Fitting a minibinder to a Roadblock/LAMTOR2 domain

The surface in question takes in the edge of a sheet, a neighboring helix and loop, and the tail of the chain. It belongs to a Roadblock/LAMTOR2 domain-containing protein from Umbelopsis, and a 76-residue minibinder covers it. Every structure and binding outcome here is computed from a model, not measured.

The target sequence: MTAQESFQALTQPYFEKGLKAALLTDREGVVVLECISPEAPEGIKDPALSTAFSIANNQASKMGLKKNNSIIGIYGTHQVIQIDNYPLIITLVALSTANTGKYLKVPTGNKTTLVILIKTL

The starting binder: SEVEVEELDSFEFENEYGKVKAQLFKVEGEENPIVQLGIFRKSEPDVRLFLNTDADSVEEGLEMMETARERSPNFL

The predicted pose of the binder on its target:
Amino acid sequence: MTAQESFQALTQPYFEKGLKAALLTDREGVVVLECISPEAPEGIKDPALSTAFSIANNQASKMGLKKNNSIIGIYGTHQVIQIDNYPLIITLVALSTANTGKYLKVPTGNKTTLVILIKTL
Amino acid sequence: SEVEVEELDSFEFENEYGKVKAQLFKVEGEENPIVQLGIFRKSEPDVRLFLNTDADSVEEGLEMMETARERSPNFL
């Protein structure tokens, strides 16, 4: 089983729940693995997303939150979830309504990172 | 609806620039609690930003919450 096939198998169940794209990139935004639905919005491969994650992490660290396992930005109809999986970054793009009080379990090497998607409305 | 997490601590801060909501969650079946910081800036009213950090223990999580209380305006 190739790394691409493994990545696709891990992300496939979430496409039925509103996921539109999953990317594995380095910290400079170079794509290593991807699974992208035809319904995904444009611009999801833009390196600016990886840069935004790094900036937000630096802000959190400078303010005393020294670990930041994930960032969720909700932008109208879509949300972008970025997860630190050193040395790589996992980026998930989903419908902004995809998760109400549920969480995503995302494998990160030898452990699973828990991401809580909480709609605060 | 079923809640899979237990809230151990929370606070909100609001000023003329926006709102911060901080929460400490214990997750059923997991050892590590999570600190979630919600940031809602008035300059970007259509954007909701959430920062999630694992804490190594409930005590560390509570220390993170105190830091968030002290530094909430800095996120806005």

The binder's fourth strand pairs with the target's edge strand, from Ser70 to Ile74, while its helix rests against target Met63 and Leu65. Each variant adds mutations to the baseline, the best binder so far.

1. Leu37 to Asn comes with Asp46 to Val. The leucine grazes target Leu65, and the aspartate brushes target Ile74, Tyr75 and Gly76. Predicted affinity is essentially unaltered, so the baseline stays. Both replacements keep the same faint contacts, which suggests that neither side chain matters much here.

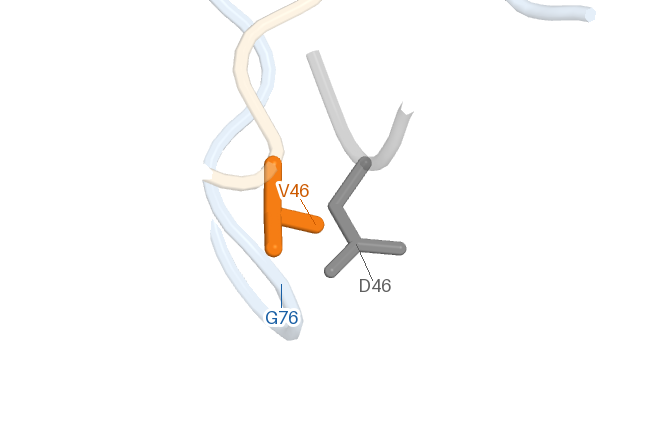
Asp46 to Val beside target Gly76, with the old side chain gray, the new one orange and the target blue, as in every close-up. Only one of the repeated predictions is pictured each time, with dashes for its possible hydrogen bonds; the text follows the consensus of the predictions, so the two can differ.

2. Next are Arg48 to Ile and Thr67 to Tyr. Arg48 hydrogen-bonds to target Ile74 through the backbone and also leans on it, while Thr67 skims target Met63. In modeled binding, this is neither a gain nor a loss. Ile48 keeps the backbone bond but gives up the packing, and Tyr67 settles against target Met63 and Gly64. The two effects may cancel.

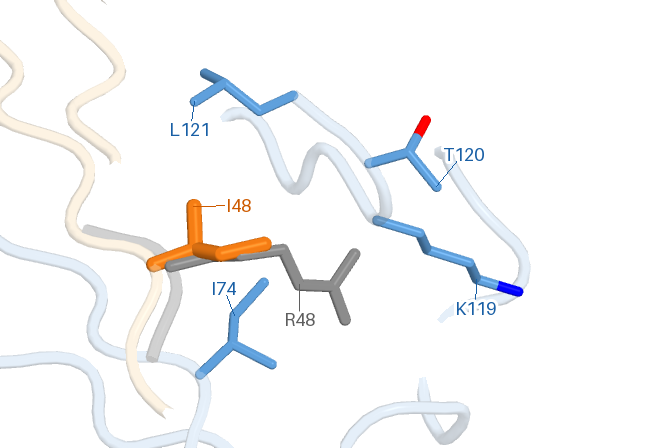
Arg48 to Ile, with target Ile74, Lys119, Thr120 and Leu121.

3. Glu4 to Gln alters a residue that just reaches target Tyr103, and Phe75 to Leu alters one resting on target Met63. The predicted effect is neutral. Gln4 has no lasting contact, while Leu75 meets target Met63 and Gln59. Another sizable hydrophobic side chain can apparently stand in for the ring.

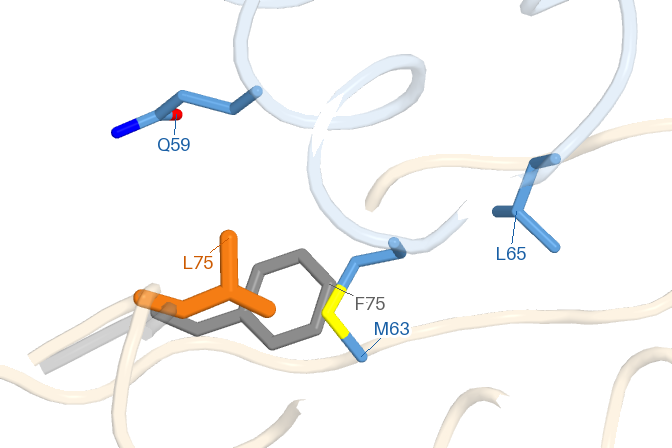
Phe75 to Leu, with target Gln59, Met63 and Leu65.

4. Leu51 to Phe is paired with Ala68 to Phe. Leu51, on the pairing strand, sits against target Ile71, and Ala68, on the helix, makes no stable contact. Introducing both increases predicted affinity, and this becomes the baseline. Phe51 spans target Ala56, Ala60, Met63, Leu65 and Ile71, while Phe68 also meets that leucine. The rings probably cover this greasy patch more fully, though their shares cannot be separated. Binder Glu60 also gains a salt bridge to target Lys66.

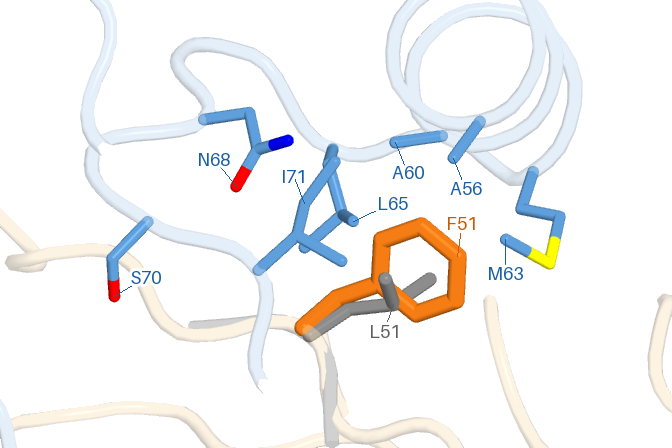
Leu51 to Phe among target Ala56, Ala60, Met63, Leu65 and Ile71.

5. Ser1 to Asn changes a terminus that brushes target Lys102, and Glu60 to Phe replaces the partner of target Lys66. In this model, the binder appears far worse at binding, and the variant is dropped. No reliable bound arrangement emerges, so there are no contacts to show which mutation is responsible.

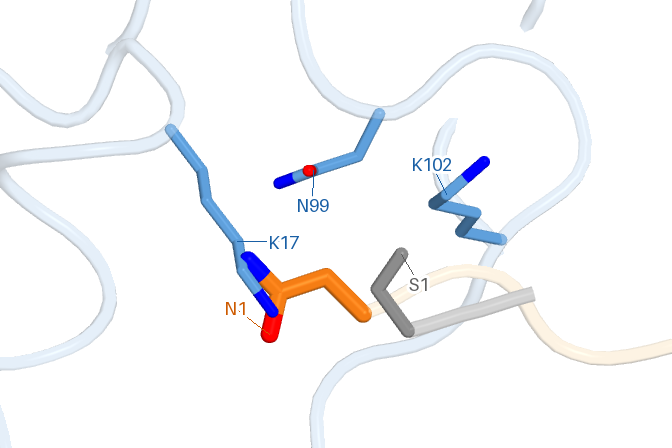
Ser1 to Asn, laid onto the baseline's pose, with target Lys17, Asn99 and Lys102.

6. Glu60 to Arg reverses the charge facing target Lys66, and Thr67 to Ser trims a residue skimming target Met63 and Gly64. Predicted affinity is about the same. Neither new residue holds a contact, though binder Arg71 gains a hydrogen bond to the backbone of target Met63. The salt bridge seems dispensable, so its loss alone is unlikely to explain variant 5.

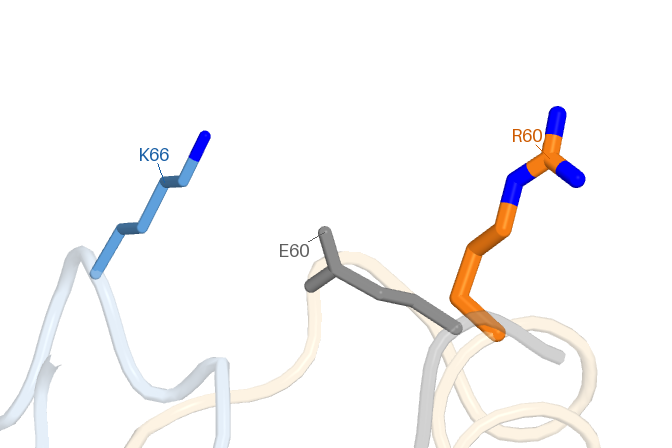
Glu60 to Arg, with target Lys66.

7. Met64 to Phe and Phe75 to Ala change helix residues lying on target Leu65 and Met63, respectively. In computed binding, this is a step backward. Phe64 meets target Gly64 and Leu65, and Ala75 still reaches target Met63. However, binder Phe51 loses that methionine and Phe68 loses target Leu65, so redistributing bulk may unsettle the hydrophobic cluster.

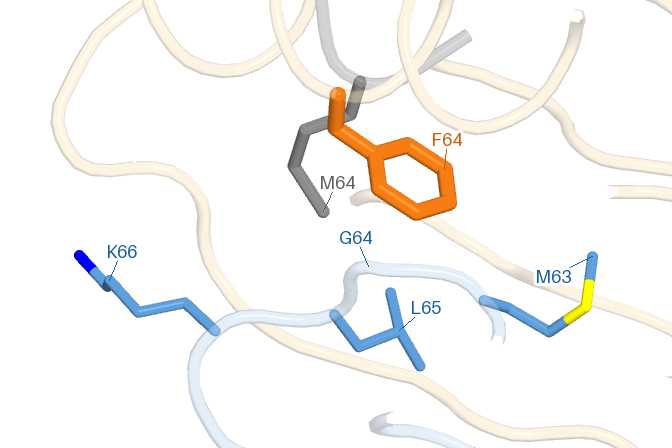
Met64 to Phe, with target Met63, Gly64, Leu65 and Lys66.

8. Gln36 to Ser shortens a residue packed against target Ile118. Thr53 to Phe enlarges one that lightly touches the target's loop around Leu65 and Asn68. The modeled effect is detrimental. Ser36 loses contact, and although Phe53 presses on target Ala60, Leu65, Lys67 and Asn68, binder Leu37 and Phe51 both come off target Met63. The ring may crowd its neighbors, but the lost glutamine could also matter.

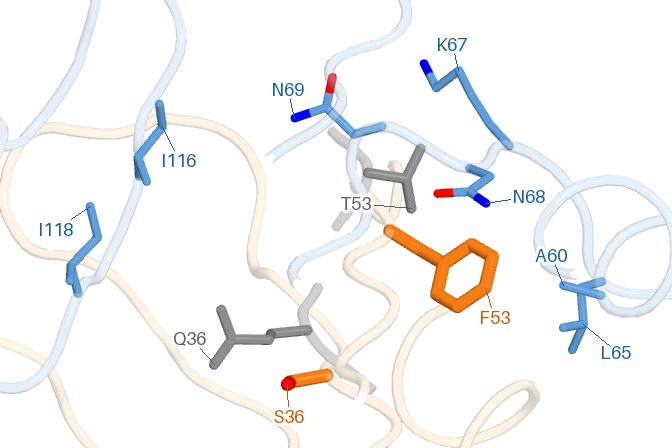
Thr53 to Phe and Gln36 to Ser, with target Ala60, Leu65, Lys67, Asn68 and Ile118.

9. This variant combines Leu49 to Phe, Asn52 to Asp and Phe68 to Leu. Leu49 grazes the target's edge strand, Asn52 pairs with target Ser70, and Phe68 rests on target Leu65. Together they leave predicted affinity roughly unchanged. Phe49 meets target Gly73 and Tyr75, Asp52 makes backbone bonds to target Asn69 and Ser70, and Leu68 covers target Met63 and Leu65. Position 68 may not need a ring.

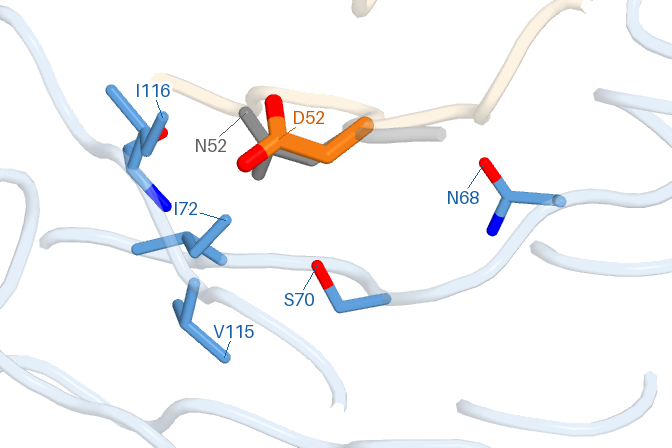
Asn52 to Asp, with target Asn68, Ser70, Ile72, Val115 and Ile116.

10. Arg41 to Met affects a residue with no regular target partner. Phe50 to Met affects one that pairs with target Ile72 and packs against target Ile74 and Ile118. The modeled binder appears no better or worse. Met41 stays clear, and Met50 keeps the backbone bond without the packing. Binder Phe25 picks up target Ile118, perhaps compensating.

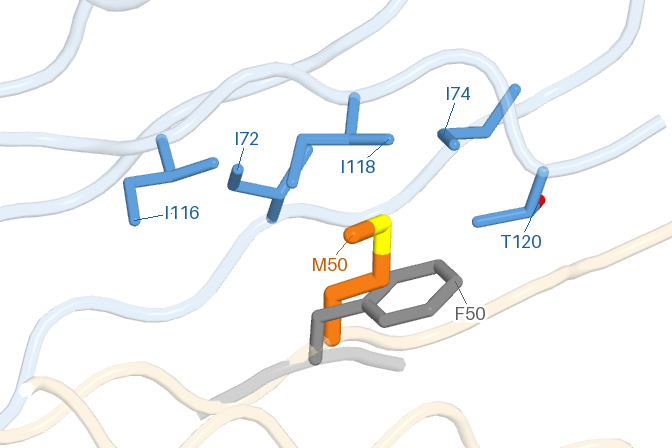
Phe50 to Met, with target Ile72, Ile74, Ile116, Ile118 and Thr120.

11. Phe25 to Tyr, Asp54 to Gly and Met64 to Lys arrive together. Phe25 lies on target Ile116, Asp54 skims target Thr112 and Leu114, and Met64 lies on target Leu65. Predicted affinity is compromised, and the baseline stays. None of the replacements keeps a steady contact. Added polarity at two hydrophobic contacts is a plausible cause, as is a strand loosened by glycine.

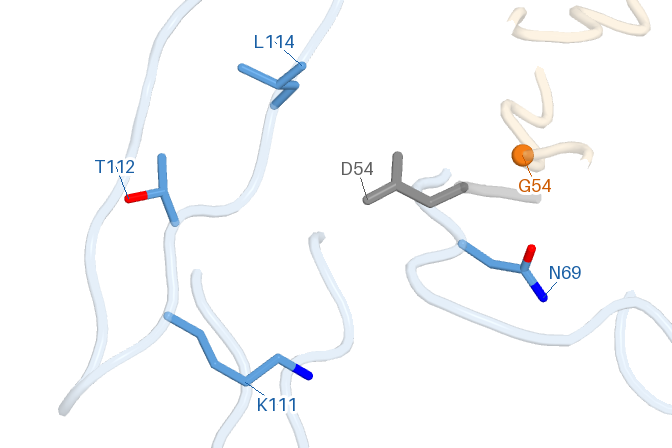
Asp54 to Gly, with target Asn69, Lys111, Thr112 and Leu114.

12. Here the mutations are Lys21 to Arg, Ile39 to Leu and Thr53 to Ser. Lys21 has no stable contact, Ile39 grazes target Met63, and Thr53 brushes the target's loop. In predicted binding, this is an improvement, and all three carry forward. Arg21 and Leu39 behave like their predecessors, but Ser53 nestles against target Leu65 and hydrogen-bonds to target Asn69 and the backbone of target Lys66 and Lys67. The smaller side chain plausibly lets its hydroxyl get closer, though it is not tested alone.

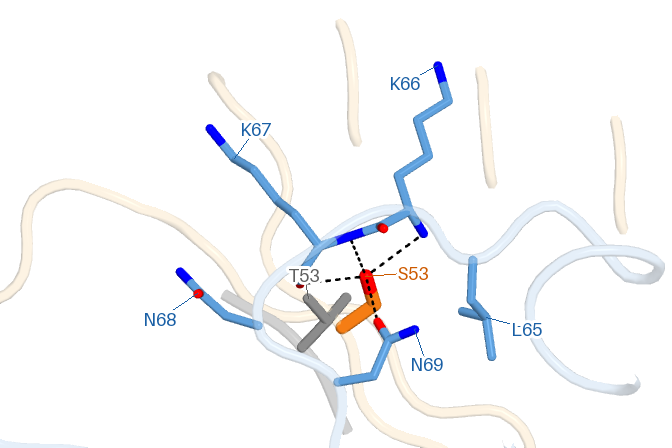
Thr53 to Ser beside the target's Leu65 to Asn69 stretch.

13. Ser1 to Pro accompanies another try of Phe50 to Met. Ser1 now has no lasting contact, while Phe50 still pairs with target Ile72 and covers target Ile74 and Ile118. The computed effect is unfavorable. Pro1 stays clear, and Met50 keeps the backbone bond but packs only on target Ile72. Since variant 10 tolerates this methionine, the contacts do not fully explain the decline.

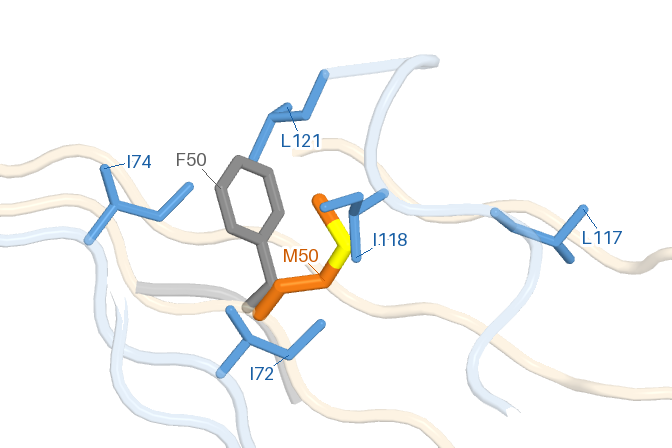
Phe50 to Met, with target Ile72, Ile74, Leu117, Ile118 and Leu121.

14. Ser53 to Phe joins Phe68 to Ile and Phe75 to Leu. The serine hydrogen-bonds to the target's loop, Phe68 covers target Gly64 and Leu65, and Phe75 covers target Met63. Introducing these sharply decreases predicted affinity. Ile68 keeps target Leu65 and Leu75 keeps target Met63, but Phe53 trades the hydrogen bonds for packing, and binder Phe51 loses both of those target residues. As in variant 8, crowding at position 53 is a likely contributor.

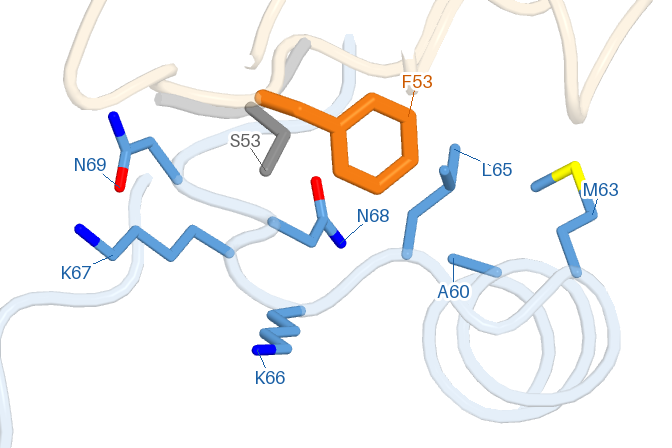
Ser53 to Phe, with target Ala60, Met63 and the Leu65 to Asn69 stretch.

15. Gln23 to Arg and Phe40 to Lys change strand residues that make no steady target contact. In this model, the binder appears better at binding, and it becomes the baseline. Arg23 hydrogen-bonds to target Thr120, including its backbone, while Lys40 and binder Lys19 lie against target Leu121. Long, basic side chains may suit the chain's end, offering both carbon for packing and hydrogen-bond donors.

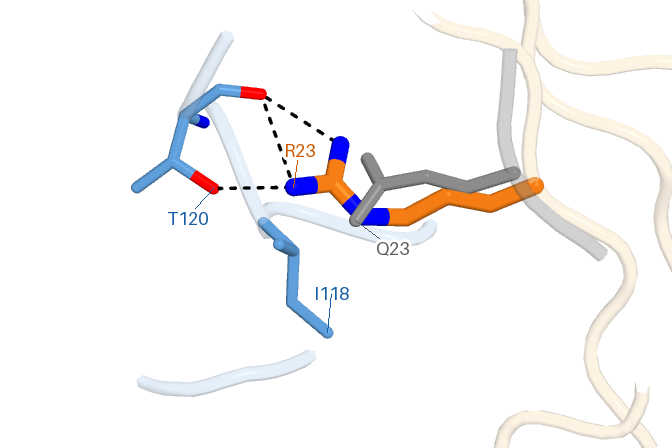
Gln23 to Arg, with target Ile118 and Thr120.

16. Glu2 to Phe comes with Arg71 to Trp and Phe75 to Gly. Glu2 brushes target Tyr103, Arg71 skims target Lys62 to Gly64, and Phe75 rests on target Met63. Predicted affinity is badly compromised, and the variant is dropped. Phe2 remains peripheral and Trp71 meets target Met63, but Gly75 and binder Leu39 lose that methionine. Stripping away the side chain at 75 may contribute, echoing variant 7.

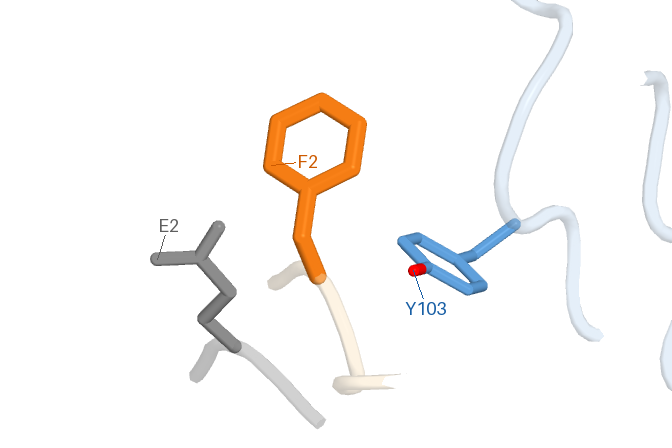
Glu2 to Phe, with target Tyr103.

The best design overall is variant 15, which also carries the mutations of variants 4 and 12. It is predicted to bind far better than the start, with a confidently modeled interface.

Its sequence: SEVEVEELDSFEFENEYGKVRARLFKVEGEENPIVQLGLKRKSEPDVRLFFNSDADSVEEGLEMMETFRERSPNFL

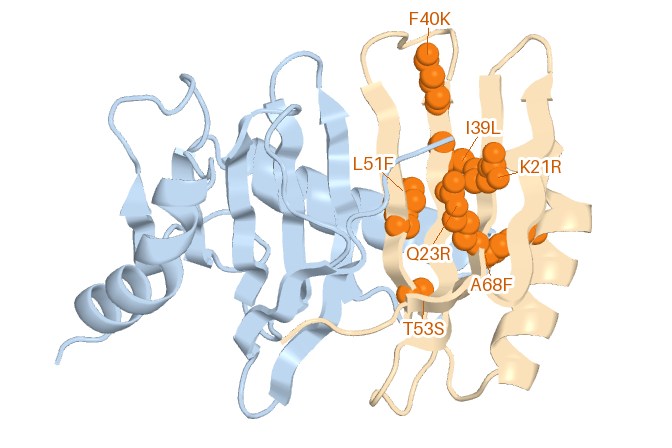
The final complex, with the target pale blue, the binder pale orange and the side chains that differ from the start as orange spheres.

So what does this target want? The predictions favor backbone pairing between binder positions 48, 50 and 52 and the target's edge strand, with some freedom in those side chains. They favor hydrophobic cover over the target's Met63 and Leu65 patch: Phe at binder position 51, and Phe or perhaps Leu at 68 and 75. A small hydrogen-bonding residue suits position 53. Near the target's tail, they favor binder Phe25 against target Ile116 and Ile118, and binder Arg23 and Lys40 toward target Thr120 and Leu121.

The predictions argue against Phe at binder position 53 or 60, Ala or Gly at 75, and replacing Met64 with Phe or Lys. Each of these appears only alongside other mutations, so the warnings are inferences. Above all, the modeled results favor new contacts that leave the neighboring hydrophobic packing in place.